A lysine on one of the target's helices, flanked by acidic side chains and nearby loops, marked the site at which an antibody Fv was modelled against a deaminase from Bacillales. All structures and outcomes described here were computed, and none was tested by experiment.

Target sequence: MTKQVVWTNDAPQPVGQYSPATRYGNLLVVGGNGPINHNTGEVVRGNFKEEARLTLKNMQAVIEAGGSSLSNVLKVTVYLANIKDFDEFNEVYSEFFPDVKSAPTRAVVGVAGLWGGISVETECLAVVNEE

Starting Fv: VH: EVKLEESGGGLVQPGGSMKLSCAASGFSISSRSFDWVRQSPEKGLEWVAEIFSKSFGHAIHYAESVKGRFTVSRDDSKSSVYLQMNSLRAEDTGIYYCSGTTLSYWGQGTLVTVSA VL: QVVLTQSPGIMSASPGEKVTITCSASSSVNHIYWFQQKPGTSPKLWIYSTSNLASGVPARFRGSGSGTSYSLTISRMEAEDAATYYCQQEDIDSTTFGGGTKLEIK

Predicted complex (target, then binder):
Amino acid sequence: MTKQVVWTNDAPQPVGQYSPATRYGNLLVVGGNGPINHNTGEVVRGNFKEEARLTLKNMQAVIEAGGSSLSNVLKVTVYLANIKDFDEFNEVYSEFFPDVKSAPTRAVVGVAGLWGGISVETECLAVVNEE
Amino acid sequence: EVKLEESGGGLVQPGGSMKLSCAASGFSISSRSFDWVRQSPEKGLEWVAEIFSKSFGHAIHYAESVKGRFTVSRDDSKSSVYLQMNSLRAEDTGIYYCSGTTLSYWGQGTLVTVSA
Amino acid sequence: QVVLTQSPGIMSASPGEKVTITCSASSSVNHIYWFQQKPGTSPKLWIYSTSNLASGVPARFRGSGSGTSYSLTISRMEAEDAATYYCQQEDIDSTTFGGGTKLEIK
Repeated sequence: MTKQVVWTNDAPQPVGQYSPATRYGNLLVVGGNGPINHNTGEVVRGNFKEEARLTLKNMQAVIEAGGSSLSNVLKVTVYLANIKDFDEFNEVYSEFFPDVKSAPTRAVVGVAGLWGGISVETECLAVVNEE
Repeated sequence: EVKLEESGGGLVQPGGSMKLSCAASGFSISSRSFDWVRQSPEKGLEWVAEIFSKSFGHAIHYAESVKGRFTVSRDDSKSSVYLQMNSLRAEDTGIYYCSGTTLSYWGQGTLVTVSA
Repeated sequence: QVVLTQSPGIMSASPGEKVTITCSASSSVNHIYWFQQKPGTSPKLWIYSTSNLASGVPARFRGSGSGTSYSLTISRMEAEDAATYYCQQEDIDSTTFGGGTKLEIK
């Protein structure tokens, strides 16, 4: 088995030395996603919950391009520029992971800063089911 | 959309007590954290207290200027946050706002005047 | 506790002038937030996380800075920009505001 790089036009294009996701066997490793409009390449600002929703939609698009789905996510890591956004993030997050019994593992941390001054970034690990 | 409305302000003598209310509508407050912020011509905006959601264990913090005299509380079943103010001083005079903890939405404020 | 010092306390600007308001922190902070307030109204979040314009804020506004030194800049003053501006920072157990800058139109 060899490492595969995952690309999609349905999520923001990388602008540096990183891939949207990588896959080895049935393990999919999805890189950090932020609130970028994939059509314009611009960071969306103005409202935290809209930024969180776009971030998770971008992550979902990369997951799907890798041959997986939200239901096959093992772990989500969430980075917040302000940890006090935790409750609003959880409201948005529950739109994507509504079933507590099957939710992925999760860590949410407040950080000193995120690239581009964004308010939220997410990454995940997922599996691709075999036929 | 969250809406906040403060009430309970008025005139009070030094050393007196007063309780402010902040009624929230448009969303459940059980997963929301709130701040009290006051404003006077002399000091401008001054943070007073915060009360966190259940996610943060209902943690409460106060500004040093009010610690021991003010008590913040919440009743999620009534969608309300409260500020009990005791041992009031002239310097506590101002407009009191309630706000979400990241200060992105505010009520209209209620005036508290502490005067002899 | 972090003390925020705004400068100047009061200033006037003519239409079209560049305006800079500064906010200095007594110790390093991660981000500064800016609020605009007009008389008789509640403060409005204007700039969040140092440099992000809140929804509806004109593009002539800019926030910048790091560490202990932050600023709000208006590239070209307009009459509607006359207001008091406050900087703010927060820590897990406290929040502090600057003393405010009253910006007047000439």

Numbering runs sequentially along each chain. Antibody residues are labelled heavy or light, and all others belong to the target. In the starting model, Lys84 formed salt bridges with heavy Glu50 and light Glu90, while CDR-H2 lay against Phe86 and Asp87. The light chain also reached Asn82 and the loops around Gly46 and Gly117. Each variant was made from, and compared with, the best design so far.

## Variant 1: Heavy 31 and 52, light 92

Mutating heavy Ser31 to Pro, heavy Phe52 to Ile and light Ile92 to Phe was expected to hurt greatly. Heavy Phe52 had rested against Lys84, while the other two only grazed the target. Proline may have strained CDR-H1, but no reliable complex emerged to show which mutation mattered.

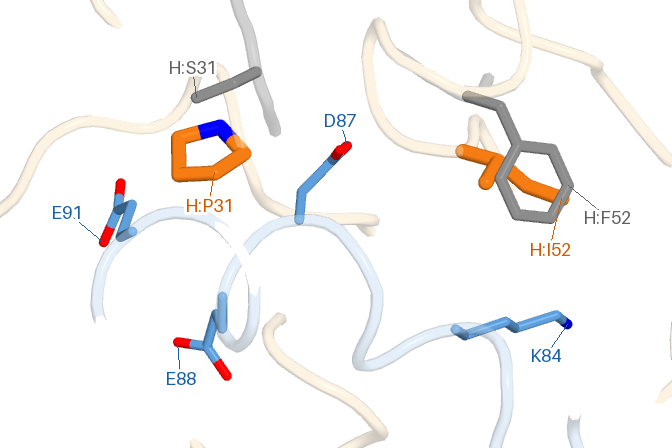
Heavy Ser31 to Pro and Phe52 to Ile near Lys84, Asp87 and Glu91, with old side chains gray, new ones orange and target residues blue. Only one of the repeated predictions is pictured each time, with dashes for its possible hydrogen bonds; the description keeps to bonds found in a majority of the models.

## Variant 2: Heavy 52, light 48, 90 and 91

Heavy Phe52 to Met, with light Tyr48 to Thr, Glu90 to Ala and Asp91 to Ser, was expected to hurt. Heavy Met52 and light Ser91 preserved their predecessors' contacts with Lys84. However, light Thr48 no longer reached Gly46 or Glu51, and light Ala90 gave up the Lys84 salt bridge and Asn82 hydrogen bond. These losses were the likeliest cause.

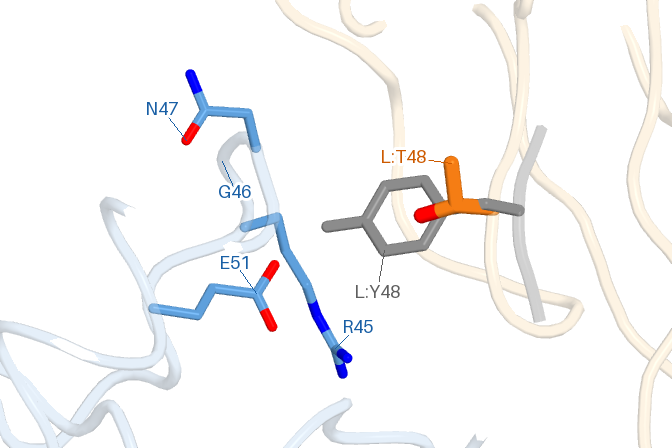
Light Tyr48 to Thr beside Gly46, Asn47 and Glu51.

## Variant 3: Heavy 27 and 32, light 33 and 91

A large penalty was predicted for heavy Phe27 to Ala and Arg32 to Tyr, with light Tyr33 to Asp and Asp91 to Thr. The complex could not be modelled with confidence. Tyrosine lacks the charge that had paired heavy Arg32 with Glu91, and aspartate was probably too short to replace the hydrogen bond from light Tyr33 to Asn82.

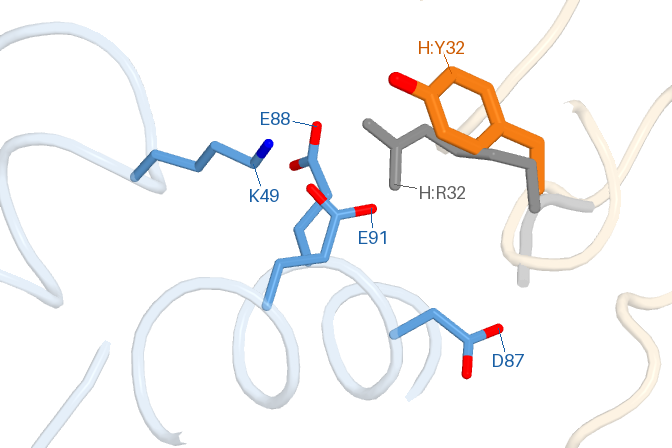
Heavy Arg32 to Tyr near Lys49, Glu88 and Glu91.

## Variant 4: Heavy 27 and 31, light 31 and 48

Heavy Phe27 to Val and Ser31 to Val, with light His31 to Gln and Tyr48 to Arg, were expected to make little difference. Light Arg48 was long enough to keep a hydrogen bond to the Gly46 backbone and formed a salt bridge with Glu51. Light Gln31 bonded to the Ala81 backbone, and heavy Val31 met Asp87. The loss of backbone bonds from light Ser55 to Gly46 and light Asp91 to Lys84 may have offset these gains.

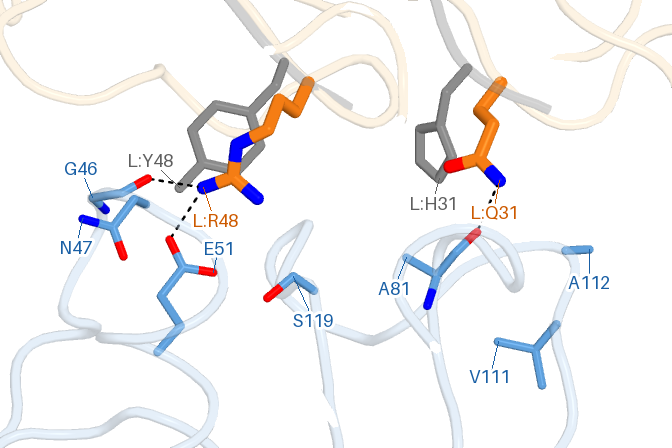
Light Tyr48 to Arg and His31 to Gln with Gly46, Glu51, Ala81 and Ala112.

## Variant 5: Heavy 27, 33 and 105, light 33

The combination of heavy Phe27 to Leu, Ser33 to Asp and Tyr105 to Trp with light Tyr33 to Asp was expected to hurt severely. No dependable arrangement was found. The new heavy Asp33 may have been repelled by nearby Asp87, and the tyrosine serving Asn82 was again missing.

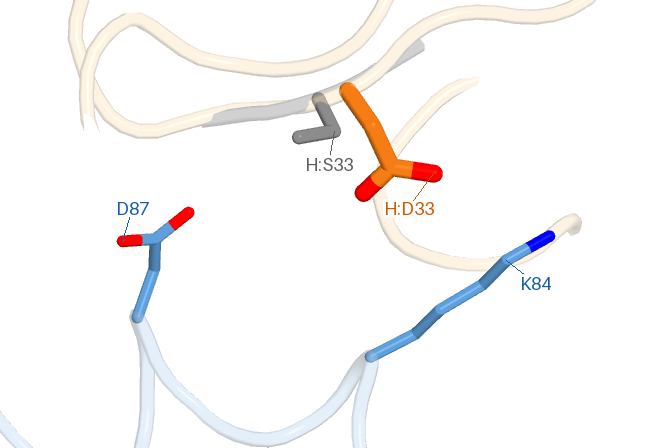
Heavy Ser33 to Asp beside Lys84 and Asp87.

## Variant 6: Heavy 102 and 105, light 55

Changing heavy Thr102 to Tyr, heavy Tyr105 to Ile and light Ser55 to Gly was also expected to hurt badly, and left the Fv's position uncertain. Heavy Thr102 had sat against Lys84, where a ring might not fit. Glycine also removed the hydroxyl that light Ser55 had offered to Gly46.

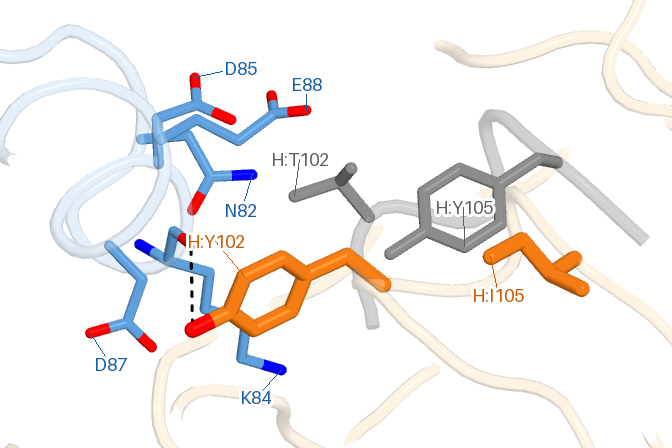
Heavy Thr102 to Tyr and Tyr105 to Ile near Asn82, Lys84 and Glu88.

## Variant 7: Heavy 30, 32 and 101, light 52

Heavy Ser30 to Gly, Arg32 to Lys and Thr101 to Gly, with light Asn52 to Ser, gave a far poorer prediction. No credible complex was obtained. The glycines may have loosened the heavy loops, and one removed the side chain with which heavy Thr101 had touched Lys84.

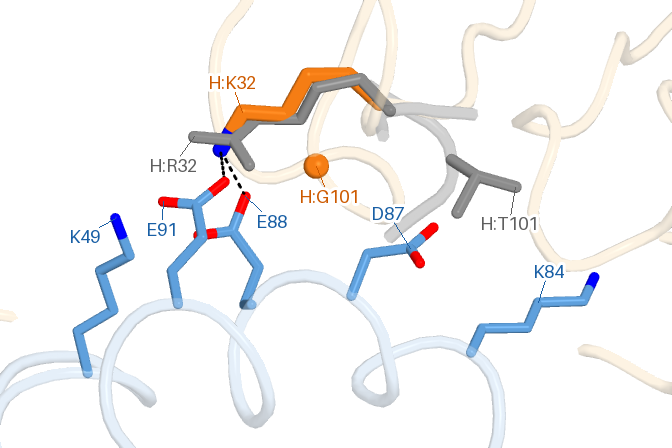
Heavy Arg32 to Lys and Thr101 to Gly near Lys84, Glu88 and Glu91.

## Variant 8: Heavy 31, light 54 and 94

Heavy Ser31 to Ile, with light Ala54 to Asn and Ser94 to Thr, was expected to hurt considerably, and yielded no trustworthy model. The original residues had only brushed the target, so their contacts did not explain the result.

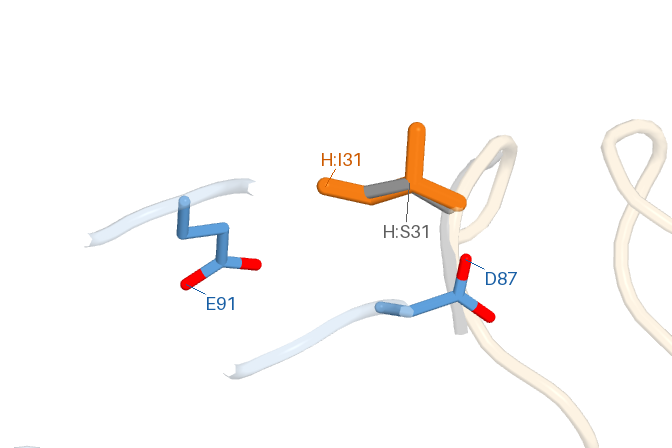
Heavy Ser31 to Ile beside Asp87 and Glu91.

## Variant 9: Light 51

On its own, light Ser51 to Val was expected to help, and it was carried forward. Serine had made no lasting contact, whereas valine settled against Gly117. Glycine leaves its backbone exposed, and a small hydrophobic group probably covered that surface well enough to outweigh the lost packing between light Tyr48 and Glu51.

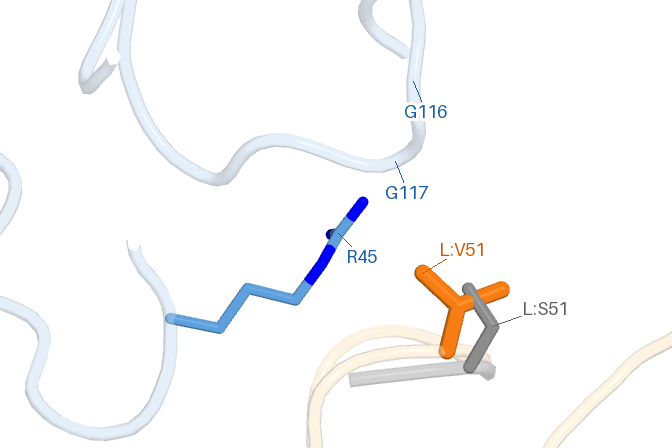
Light Ser51 to Val beside Arg45, Gly116 and Gly117.

## Variant 10: Light 52

Light Asn52 to Ser was expected neither to help nor to hurt, and was not kept. Serine maintained the hydrogen bond and packing with Arg45 but lost the bond to the Gly117 backbone. New contacts from light Tyr48 and Leu53 may have compensated for this and for a lost bond between light His31 and Ala112.

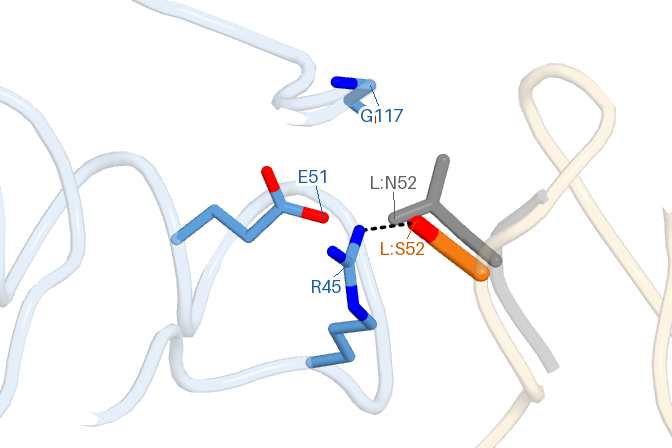
Light Asn52 to Ser with Arg45, Glu51 and Gly117.

## Variant 11: Light 31, 54 and 90

Together, light His31 to Gln, Ala54 to Gln and Glu90 to Asp were expected to help, and gave the new best design so far. Light Asp90, though shorter, still engaged Lys84 and Asn82, light Gln31 kept the bond to the Ala112 backbone, and light Gln54 stayed peripheral. Heavy Thr101 closed on Lys84 and light Ser55 on Gly46, suggesting a snugger fit that could not be credited to any one mutation.

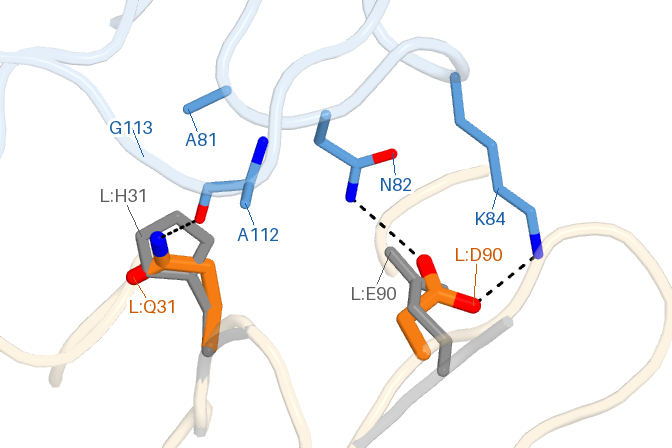
Light Glu90 to Asp and His31 to Gln with Asn82, Lys84 and Ala112.

## Variant 12: Heavy 50 and 56, light 48 and 49

Heavy Glu50 to Asp and Phe56 to Leu, with light Tyr48 to Ser and Ser49 to Thr, were expected to hurt greatly. Heavy Asp50 kept its salt bridge, and light Thr49 bonded to the Gly117 backbone. Yet heavy Leu56 touched Phe86 without reaching Ile83, light Ser48 lost its hold on Gly46, Asn47 and Glu51, and several contacts around Lys84 lapsed. Removing the aromatic rings probably cost more than the new contacts returned.

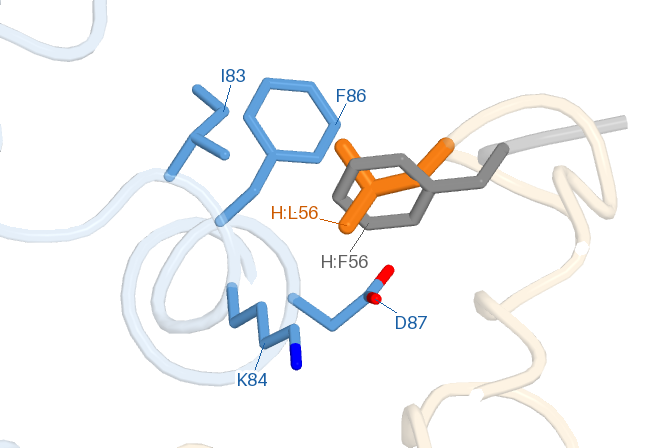
Heavy Phe56 to Leu beside Ile83 and Phe86.

## Variant 13: Heavy 31, 33 and 102, light 52

The mutations heavy Ser31 to Thr, Ser33 to Ile and Thr102 to Val, with light Asn52 to Ser, were expected to help and were all retained. Heavy Thr31 now leaned on Asp87, while heavy Ile33 joined Val102 against Lys84, whose hydrocarbon stem suits nonpolar neighbours. Light Ser52 still held Arg45. Since that mutation had been neutral alone, the gain probably came from the heavy chain, where Arg32 also no longer sat close to the like-charged Lys49.

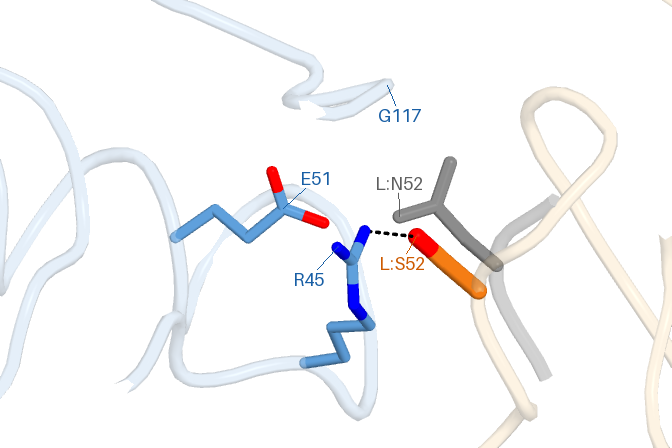
Light Asn52 to Ser near Arg45, Glu51 and Gly117.

## Variant 14: Heavy 55, light 33, 55 and 91

A steep decline was predicted for heavy Ser55 to Pro, with light Tyr33 to Met, Ser55 to His and Asp91 to Glu. Light Glu91 kept the backbone bond to Lys84, but heavy Pro55 lost the hydrogen bond to Asp87, light Met33 that to Asn82, and light His55 the side-chain bond to Gly46. Each of these three had shed a hydroxyl, which plausibly explained the decline. Heavy Arg32 also returned to the vicinity of Lys49.

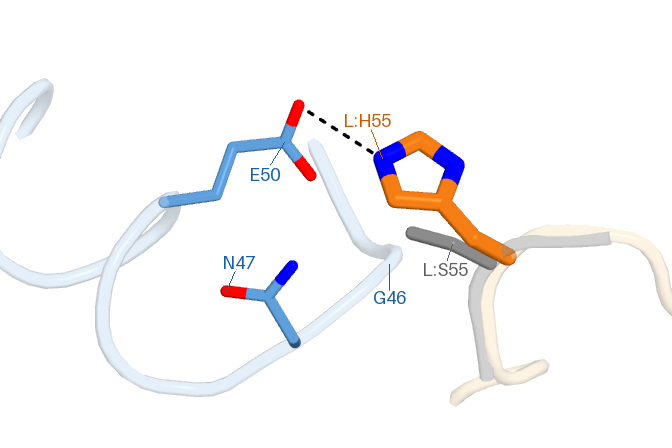
Light Ser55 to His beside Gly46, Asn47 and Glu50.

## Variant 15: Heavy 56, light 33, 48 and 53

Heavy Phe56 to Tyr, with light Tyr33 to Thr, Tyr48 to Glu and Leu53 to Tyr, was expected to hurt substantially. No convincing complex resulted. Light Glu48 would have placed a negative charge near Glu51, and light Thr33 was probably too short to reach Asn82.

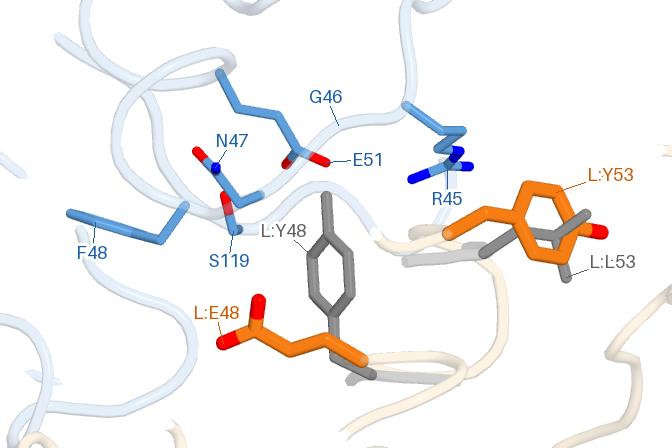
Light Tyr48 to Glu and Leu53 to Tyr with Arg45, Gly46 and Glu51.

## Variant 16: Heavy 32 and 52, light 53 and 92

Heavy Arg32 to Lys and Phe52 to Met, with light Leu53 to Asn and Ile92 to Tyr, were expected to help, and this became the best design so far. Heavy Lys32 preserved the Glu91 salt bridge, heavy Met52 stayed against Lys84, and light Asn53 remained marginal. Where isoleucine had only skimmed Ile83 and Lys84, light Tyr92 lay against both and took over the backbone bond to Lys84 from light Asp91. This was the likeliest source of the gain, although it was never isolated.

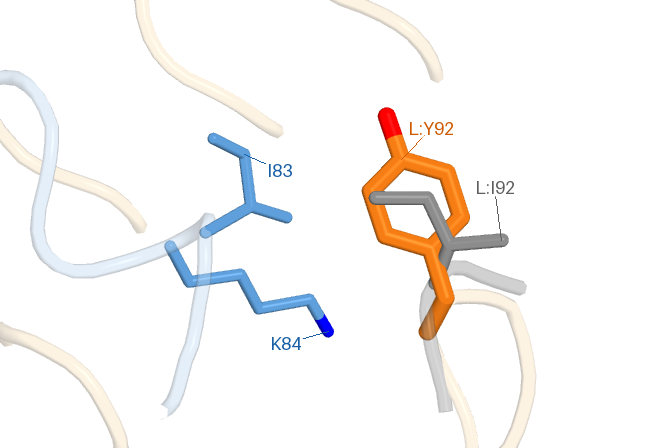
Light Ile92 to Tyr beside Ile83 and Lys84.

## Variant 17: Heavy 56, light 30, 48 and 52

Heavy Phe56 to Val, with light Asn30 to Leu, Tyr48 to Thr and Ser52 to Gln, was expected to hurt markedly, and the Fv could not be placed reliably. The light chain's contacts with Ala112 and Arg45 may have been disturbed. The shrunken heavy 56 and light 48 side chains also probably left Ile83 and the Gly46 loop poorly covered.

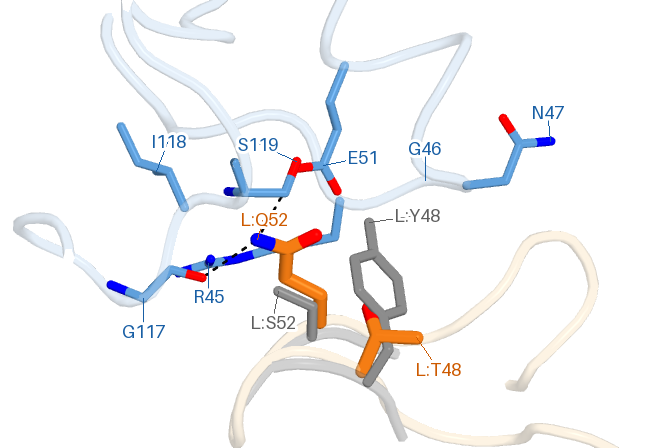
Light Tyr48 to Thr and Ser52 to Gln with Arg45, Gly46, Glu51 and Gly117.

## The resulting design and its site

Variant 16, which inherited the mutations of variants 9, 11 and 13, was the best overall. Its interface was modelled with confidence and was predicted to be far better than that of the starting Fv.

Final Fv: VH: EVKLEESGGGLVQPGGSMKLSCAASGFSISTKIFDWVRQSPEKGLEWVAEIMSKSFGHAIHYAESVKGRFTVSRDDSKSSVYLQMNSLRAEDTGIYYCSGTVLSYWGQGTLVTVSA VL: QVVLTQSPGIMSASPGEKVTITCSASSSVNQIYWFQQKPGTSPKLWIYSTVSNQSGVPARFRGSGSGTSYSLTISRMEAEDAATYYCQQDDYDSTTFGGGTKLEIK

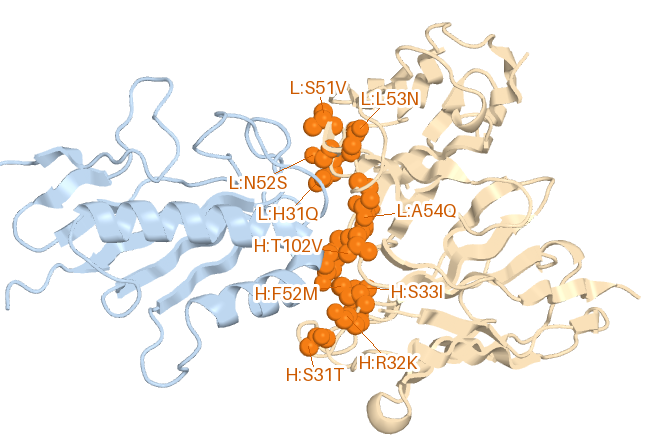
The final complex, with the target pale blue, the Fv pale orange and side chains that differ from the start as orange spheres.

The predictions favored enclosing Lys84, with acids at heavy 50 and light 90 for its charge, nonpolar side chains at heavy 33, 52 and 102 for its stem, and tyrosine at light 92 alongside it and Ile83. Around this core they favored a positive charge at heavy 32 for Glu91, serines at heavy 53 and 55 for Asp87, and phenylalanine at heavy 56 over Ile83 and Phe86.

At the target's loops, the preferred residues were tyrosine at light 33 for Asn82, serine at light 55 for Gly46, a small hydrogen-bonding residue at light 52 for Arg45, and valine at light 51 against Gly117, the only gain traced to a single mutation. Framework position light 48 appeared to need a long hydrogen-bond donor for Gly46 and Glu51, either tyrosine or possibly arginine.

The predictions disfavored short or acidic residues at light 48, replacement of light Tyr33 or heavy Phe56, and new prolines or glycines in the contacting loops. Because these changes always came with others, their individual costs remained uncertain.